The target is an N-acetyltransferase domain-containing protein.

Target sequence: MIIETERLVLRPWRDEDLEPFAALCGDPQVMRYFLKPLTLEETAALIGRAREKEAEDGFCFRPVERKEDGAFLGMVGLSRPQFPALVPFMPCVEIGWRLARYAWGEGYASEAAGGWLRFGFETLQLNEIVAFTTVTNTPSRKVMERLGMSHDPADDFDHPSVPEDHPLLRHVLYRLSRENWKAGRAERVSR

Starting minibinder sequence: SRQEIVEQLRKLARGWKNPTEEQRETTEAFLAEIERAAREDAALFVKLAREFLVFLYMNGAIDPF

A model of the two together, with the target as the first chain:
Amino acid sequence: MIIETERLVLRPWRDEDLEPFAALCGDPQVMRYFLKPLTLEETAALIGRAREKEAEDGFCFRPVERKEDGAFLGMVGLSRPQFPALVPFMPCVEIGWRLARYAWGEGYASEAAGGWLRFGFETLQLNEIVAFTTVTNTPSRKVMERLGMSHDPADDFDHPSVPEDHPLLRHVLYRLSRENWKAGRAERVSR
Amino acid sequence: SRQEIVEQLRKLARGWKNPTEEQRETTEAFLAEIERAAREDAALFVKLAREFLVFLYMNGAIDPF
Repeated sequence: MIIETERLVLRPWRDEDLEPFAALCGDPQVMRYFLKPLTLEETAALIGRAREKEAEDGFCFRPVERKEDGAFLGMVGLSRPQFPALVPFMPCVEIGWRLARYAWGEGYASEAAGGWLRFGFETLQLNEIVAFTTVTNTPSRKVMERLGMSHDPADDFDHPSVPEDHPLLRHVLYRLSRENWKAGRAERVSR
Repeated sequence: SRQEIVEQLRKLARGWKNPTEEQRETTEAFLAEIERAAREDAALFVKLAREFLVFLYMNGAIDPF
């Protein structure tokens, strides 16, 4: 399947995506809210895992391609994280995004995520989609809020893959139920 | 349960493609201690499970996206 939005195509991975994706995964500014940037080999492994999860689950993180010029903008999608149940909200379906710096400030993350939310709630009939990030990741939190997701401070958690003394330890959890997604979408359409 | 979490951690480790011999040895050492702690010491279990996840992440075996 392929998801299209006004400006974007959310399509399967291609071999030529490795080079531009590795460039953004190796960029410290793009990766500032993760423990470290990725090497080329680690980036290739990430793509391989995403392809395997898509084959198993029918979905995972996908490339974002701009229609106007065919540019690779980054990665957006839904995933079932396979973390052990060390946090109370798992199992879950998460939504996430990671865009190249040249794609920032244009609303692409929100647009691509909106297309994935529609697929998740309408086609996959999911009951809830979550997003999480470190407390200091204000840009991603604003995207989560713009998507209509809600944050409850009681859901804050320490990420199990981050060292206990690391500045990125504390995370926030945002949730969006299918009911609230439908209500927010109906309101937007009626206006 | 803690034993279900041990099986989830083993599954993550099995999904790691082409680990070095040192990475395999470290993985097995972690899992042995985690499994023992799962029976004997809940606080140590959580600590070791978290340390193992950090190890997997730092070595590119998993992605916390």

All structures and binding effects described here come from computation rather than measurement.

The first variant carries F65M at the binder's C-terminus, where the phenylalanine rests against target F61, M75, G96 and R98. Under this variant, interaction with the target is predicted to be essentially unaffected, and the starting design is retained. Methionine keeps all of these partners except G96, suggesting that a flexible nonpolar chain can stand in for the ring.

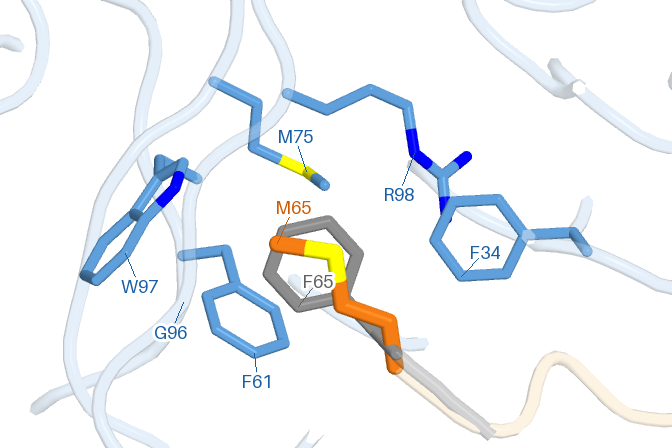
F65M, with the old side chain in gray, the new one in orange, and target residues including F61, M75, G96 and R98 in blue. Dashes in these pictures mark polar contacts in a single prediction; a bond that most other predictions lack is treated as absent in the text.

T20S changes a binder loop residue that has no lasting contact with the target. Carrying T20S, the binder is expected to bind much like the best design so far, so T20 stays. Serine is equally uninvolved, which probably explains why losing the methyl group matters little.

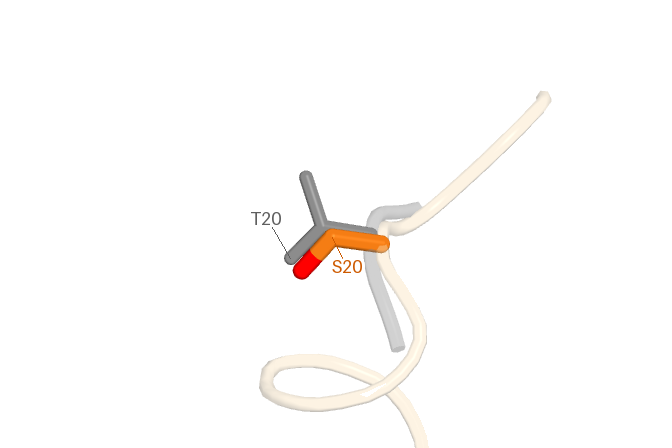
T20S, with no target residue near enough to be drawn.

The binder is next altered by G60H, at a loop glycine that only grazes target E42 and R49. Its modelled grip is thereby loosened, and G60 is kept. Histidine hydrogen-bonds to target K36 and E42 and touches L38, but binder R50 loses its hydrogen bonds to the backbone of target H159 and V162. The new contacts may come at the expense of more valuable ones elsewhere.

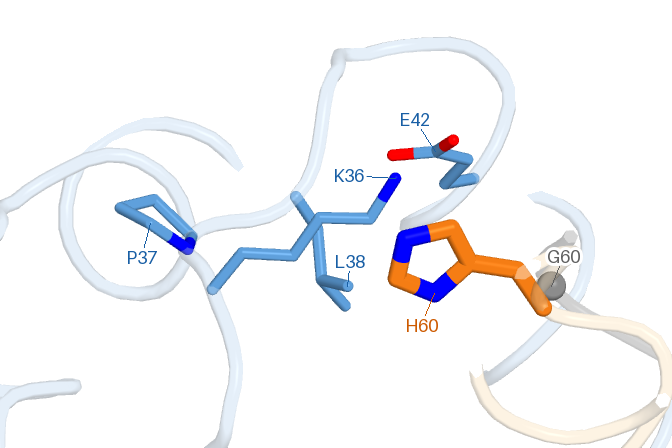
G60H beside target K36, P37, L38 and E42.

L53V alters a leucine in binder helix 3 that sits against target P84, P160 and S161. For this variant, the interface is predicted to bind far worse, and the substitution is discarded. No reliable bound arrangement emerges. Valine, which is shorter and less suited to a helix, may fail to span the space between the two target loops.

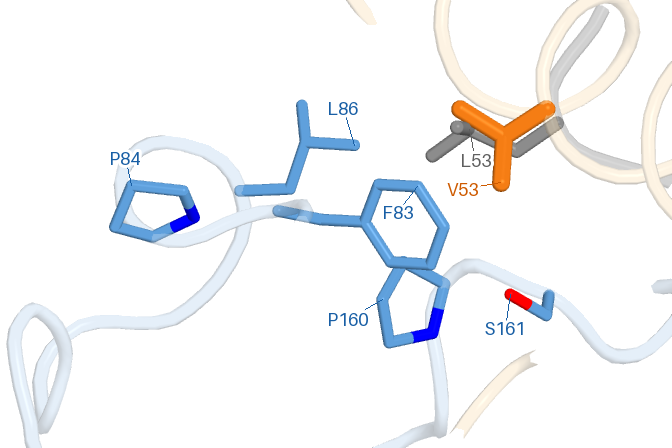
L53V among target F83, P84, L86, P160 and S161.

I62W replaces a binder loop residue in glancing contact with target R49, F83 and S161. In the prediction, it renders the binder less sticky toward the target, so I62 remains. Tryptophan lies more fully against target F83 and S161, and binder P64 gains contact with target H159. These added contacts do not explain the decline.

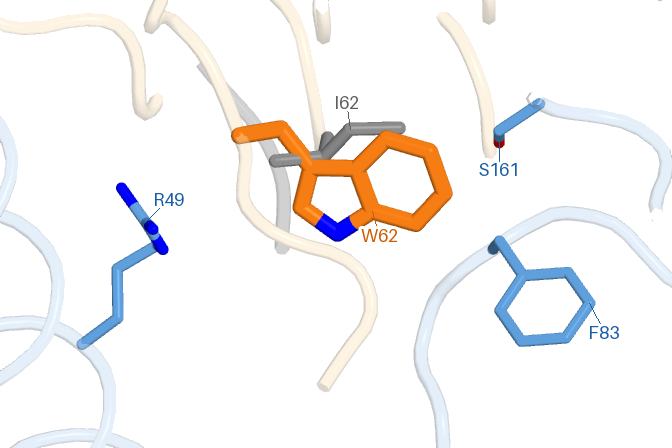
I62W with target R49, F83 and S161.

L53Y returns to the binder leucine lodged against target P84, P160 and S161. In this mutant, computed target binding is greatly diminished, and leucine is retained. The binder cannot be placed on the target with any certainty. Tyrosine's rigid, polar-tipped ring may be too bulky for the space, which together with the valine result suggests a need for the proper reach and shape.

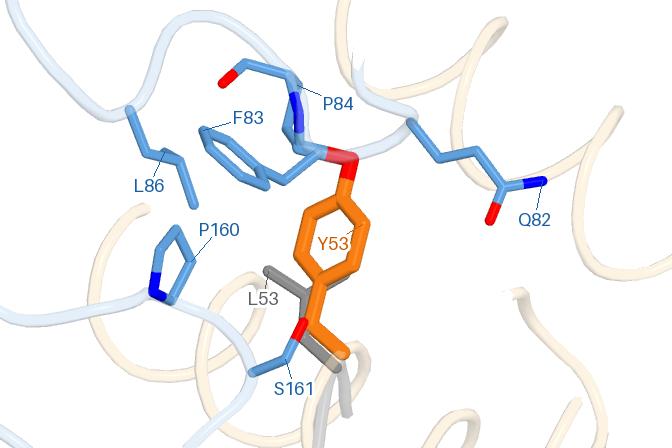
L53Y among target Q82, F83, P84, L86, P160 and S161.

R50P replaces an arginine in binder helix 3 that hydrogen-bonds to the backbone of target H159 and V162, leans on P160 and forms a salt bridge with E164. Under this variant, interaction is predicted to be strongly disfavoured, and R50 stays. No dependable complex is obtained. Proline cannot supply arginine's polar interactions and may also distort the helix.

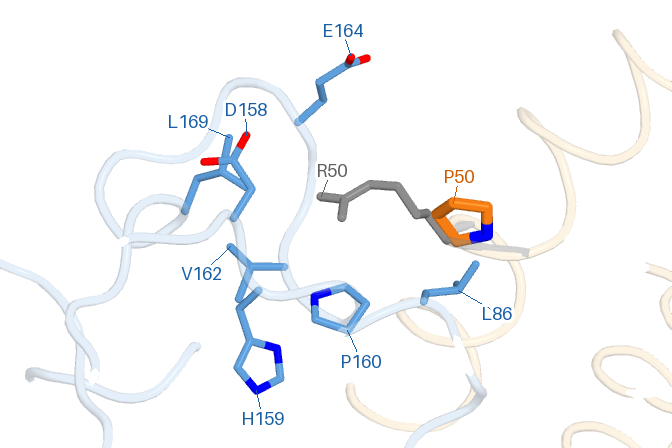
R50P near target H159, P160, V162 and E164.

F65D puts an acid in place of the binder's terminal ring, which contacts target F61, M75, G96 and R98. Carrying F65D, the binder is expected to be about as strong as the best design so far, which is left unchanged. Aspartate gives up those contacts and lies near the like-charged target E94. That this is tolerated suggests the phenylalanine contributes little.

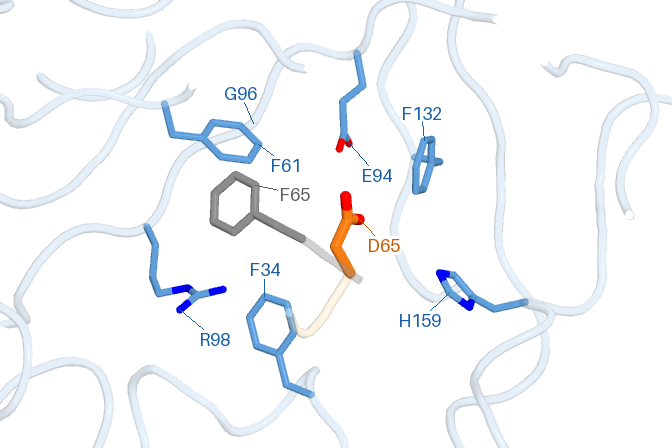
F65D with target F61, E94, G96, R98 and F132.

The binder is altered by Y57W in helix 3, where tyrosine hydrogen-bonds to the backbone of target L35 and lies against L35 and S161. Its predicted grip is sharply loosened, and Y57 is kept. Tryptophan still touches L35 but loses the hydrogen bond and the S161 contact. Binder A49 gains contact with target L86, while binder F65 leaves target F61, M75 and R98. The larger ring probably cannot reproduce the fit of tyrosine and its hydroxyl.

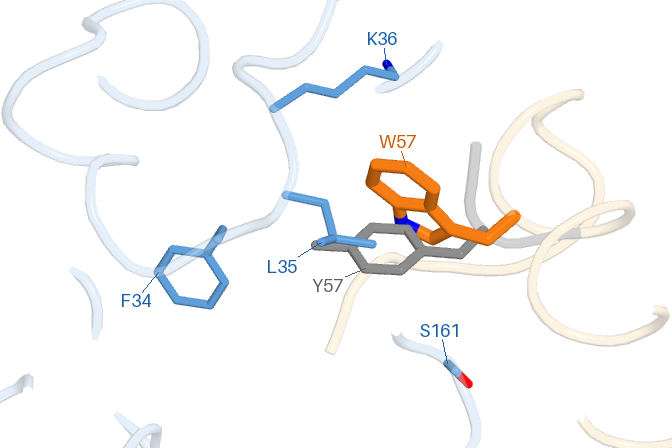
Y57W beside target F34, L35, K36 and S161.

R50D reverses the charge of the binder arginine that engages target H159, P160, V162 and E164. For this variant, the modelled interface binds far worse, so arginine is retained. The binder's placement is too uncertain to assign contacts. Aspartate cannot donate arginine's hydrogen bonds and may repel target E164. As with proline, losing the long cationic side chain is a likely cause.

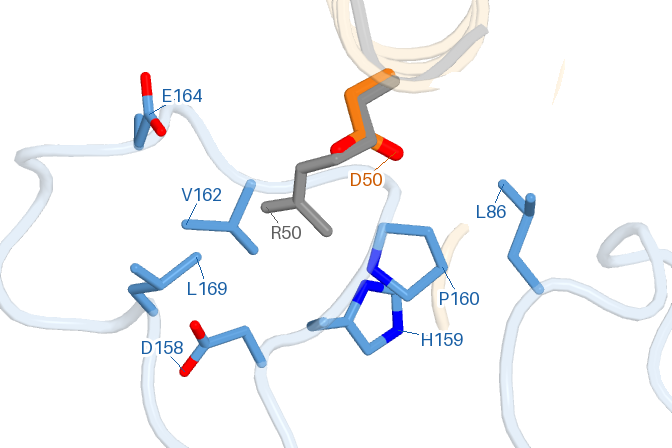
R50D near target D158, H159, P160, V162 and E164.

V54T exchanges a methyl group for a hydroxyl in binder helix 3, where valine touches target S161, V162 and P163. It is predicted to render the binder stickier toward the target, and this variant becomes the best design so far. Threonine stays against P163 and hydrogen-bonds to the backbone of S161, probably satisfying a polar group while preserving valine's shape. Binder F65 loses its contacts with target F61, M75 and R98, which again appear dispensable.

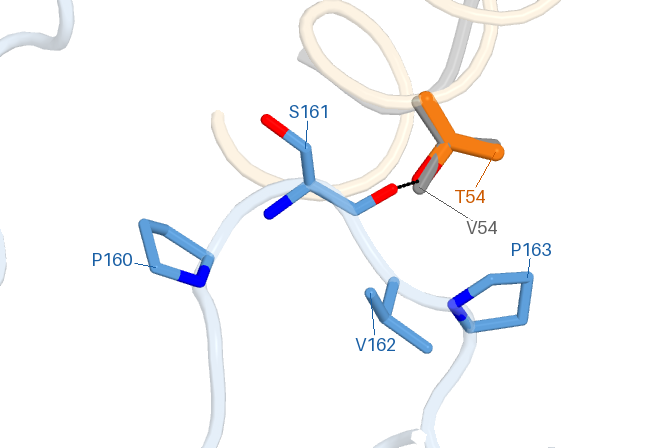
V54T against target P160, S161, V162 and P163.

With V54T carried forward, E25R reverses a charge in binder helix 2, at a position with no persistent target partner. In this mutant, predicted target binding is preserved at about the same level, and the substitution is not adopted. Arginine finds no regular partner either, so charge here seems to matter little.

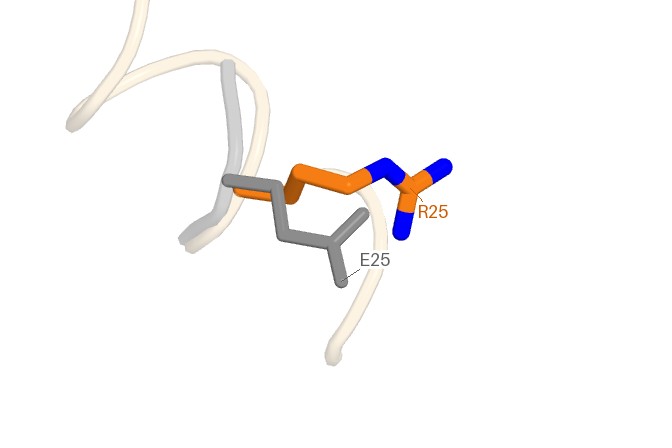
E25R, with no target residue within drawing range.

L53M places an unbranched side chain where the binder's leucine meets target P84, P160 and S161. Under this variant, interaction is expected to be largely unaffected, and L53 stays. Methionine touches target F83, P84 and S161, while binder I5 loses contact with target P84 and binder A61 loses a backbone hydrogen bond to target R49. Unlike valine or tyrosine, methionine probably has both the reach and the pliability to fill leucine's space.

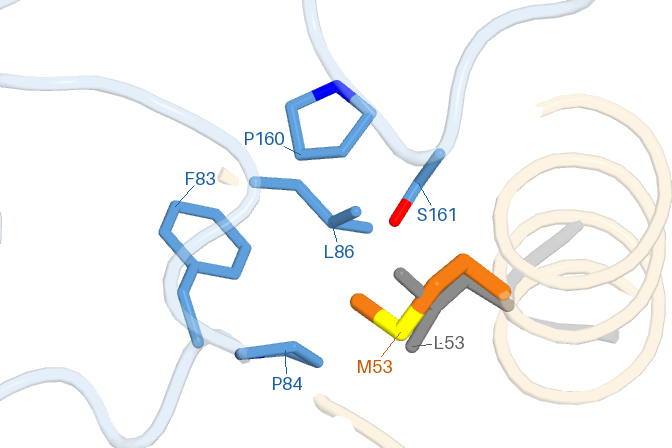
L53M among target F83, P84, L86, P160 and S161.

F65H changes the binder's terminal phenylalanine, which in the V54T background only brushes target F34, F83, E94, F132 and H159. Carrying F65H, the binder is predicted to be stronger than the best design so far, and the substitution is kept alongside V54T. Histidine settles against target F61, E94 and F132 and hydrogen-bonds to E94, while the backbone of binder P64 gains a hydrogen bond to target H159. A polar ring plausibly suits this mixed aromatic and acidic patch, offering E94 a donor that the phenylalanine, methionine and aspartate side chains lack.

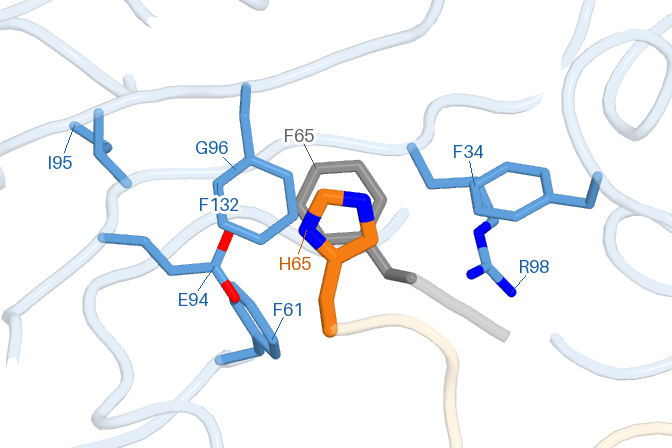
F65H with target F34, F61, E94 and F132.

The binder is then altered by A61E, at a loop alanine whose backbone hydrogen-bonds to target R49. Its computed grip is thereby loosened, and A61 remains. Glutamate keeps the backbone bond but forms no salt bridge. Binder D63 switches its salt bridge from target R49 to R98, and binder H65 trades target F132 for F34. The added charge may push the tail into a less favourable arrangement.

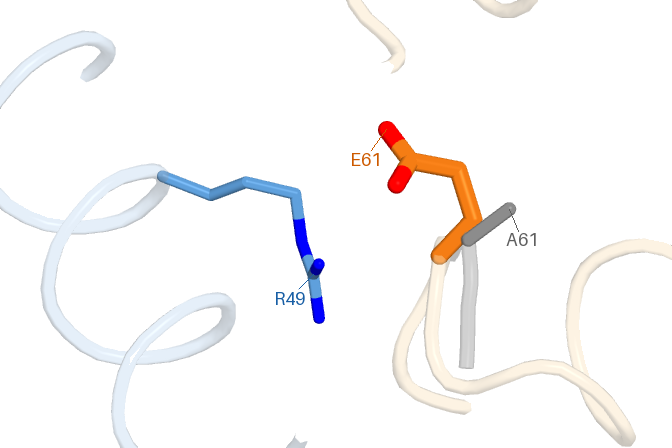
A61E beside target R49.

P64F replaces a binder loop proline that rests on target F34 and hydrogen-bonds through its backbone to target H159. For this variant, the interface is predicted to bind far worse, so proline stays. Phenylalanine contacts target F34, H159, S161 and V162, but the hydrogen bond disappears and binder Y57 loses touch with target S161. The large ring may crowd Y57, and the tail may also miss proline's rigidity.

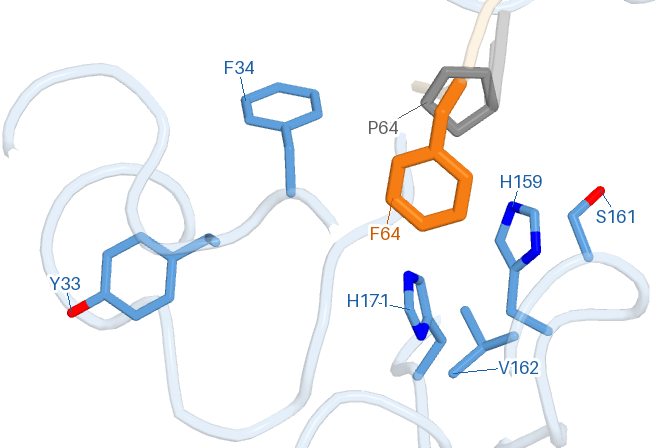
P64F among target F34, H159, S161 and V162.

D63E lengthens a binder loop aspartate that touches target L46 and forms a salt bridge with target R49. In the model, it renders the binder much less sticky toward the target, and D63 is retained. Glutamate keeps the L46 contact but not the salt bridge. Binder P64 also loses its hydrogen bond to target H159, and binder H65 no longer nestles against target E94. One extra methylene seems enough to misalign the tail despite the conserved charge.

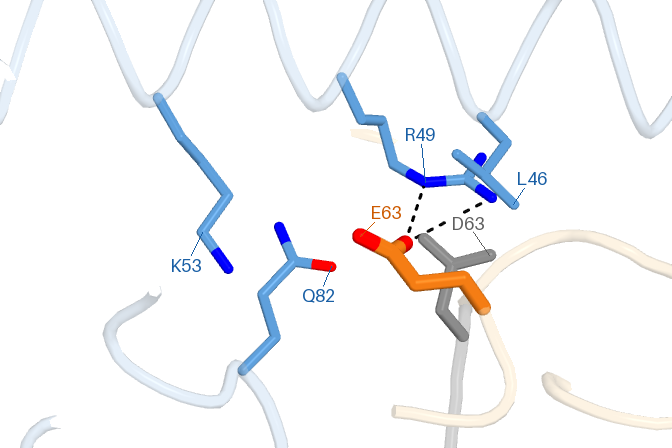
D63E with target L46, R49, K53 and Q82.

The best design overall is V54T+F65H. It is predicted to bind far better than the starting design, and its interface is modelled with confidence.

Final sequence: SRQEIVEQLRKLARGWKNPTEEQRETTEAFLAEIERAAREDAALFVKLAREFLTFLYMNGAIDPH

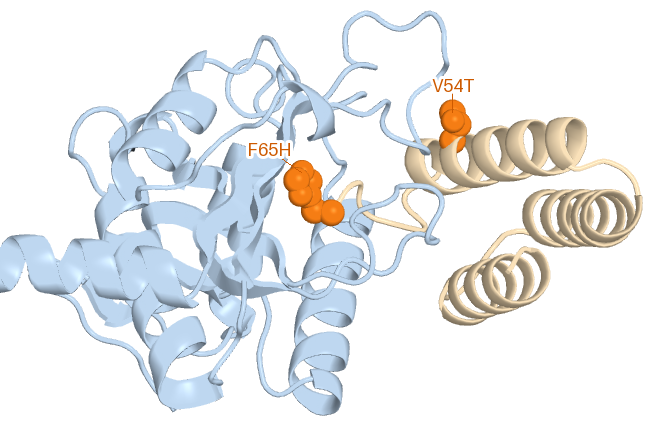
The whole final complex, with the target in pale blue, the binder in pale orange and the V54T+F65H side chains as orange spheres.

The predictions favour a binder anchored by helix 3. Position 50 calls for arginine's long cationic chain, which reaches target E164 and the backbone of H159 and V162. Position 53 suits leucine or methionine between target P84 and S161. Position 54 benefits from threonine's small hydroxyl-bearing side chain beside the target S161 backbone, and position 57 from a tyrosine bonded to the backbone of target L35. Binder I5, Q8, L9 and L12 cover the target loop from Q82 to L86, and binder K11 and K17 pair with target E56 and E52, although no variant tests these positions.

In the binder's tail, the predictions favour small G60 and A61, whose backbones bond to target R49, followed by isoleucine at 62, a short acid at 63 to pair with that same arginine, proline at 64, and histidine at 65 facing target E94. They disfavour proline or aspartate at 50, valine or tyrosine at 53, tryptophan at 57, aromatic rings at 60, 62 or 64, and glutamate at 61 or 63. The modelled gains come from adding a hydrogen bond with little change in side-chain size, whereas extra contact gained through bulk tends to weaken predicted binding.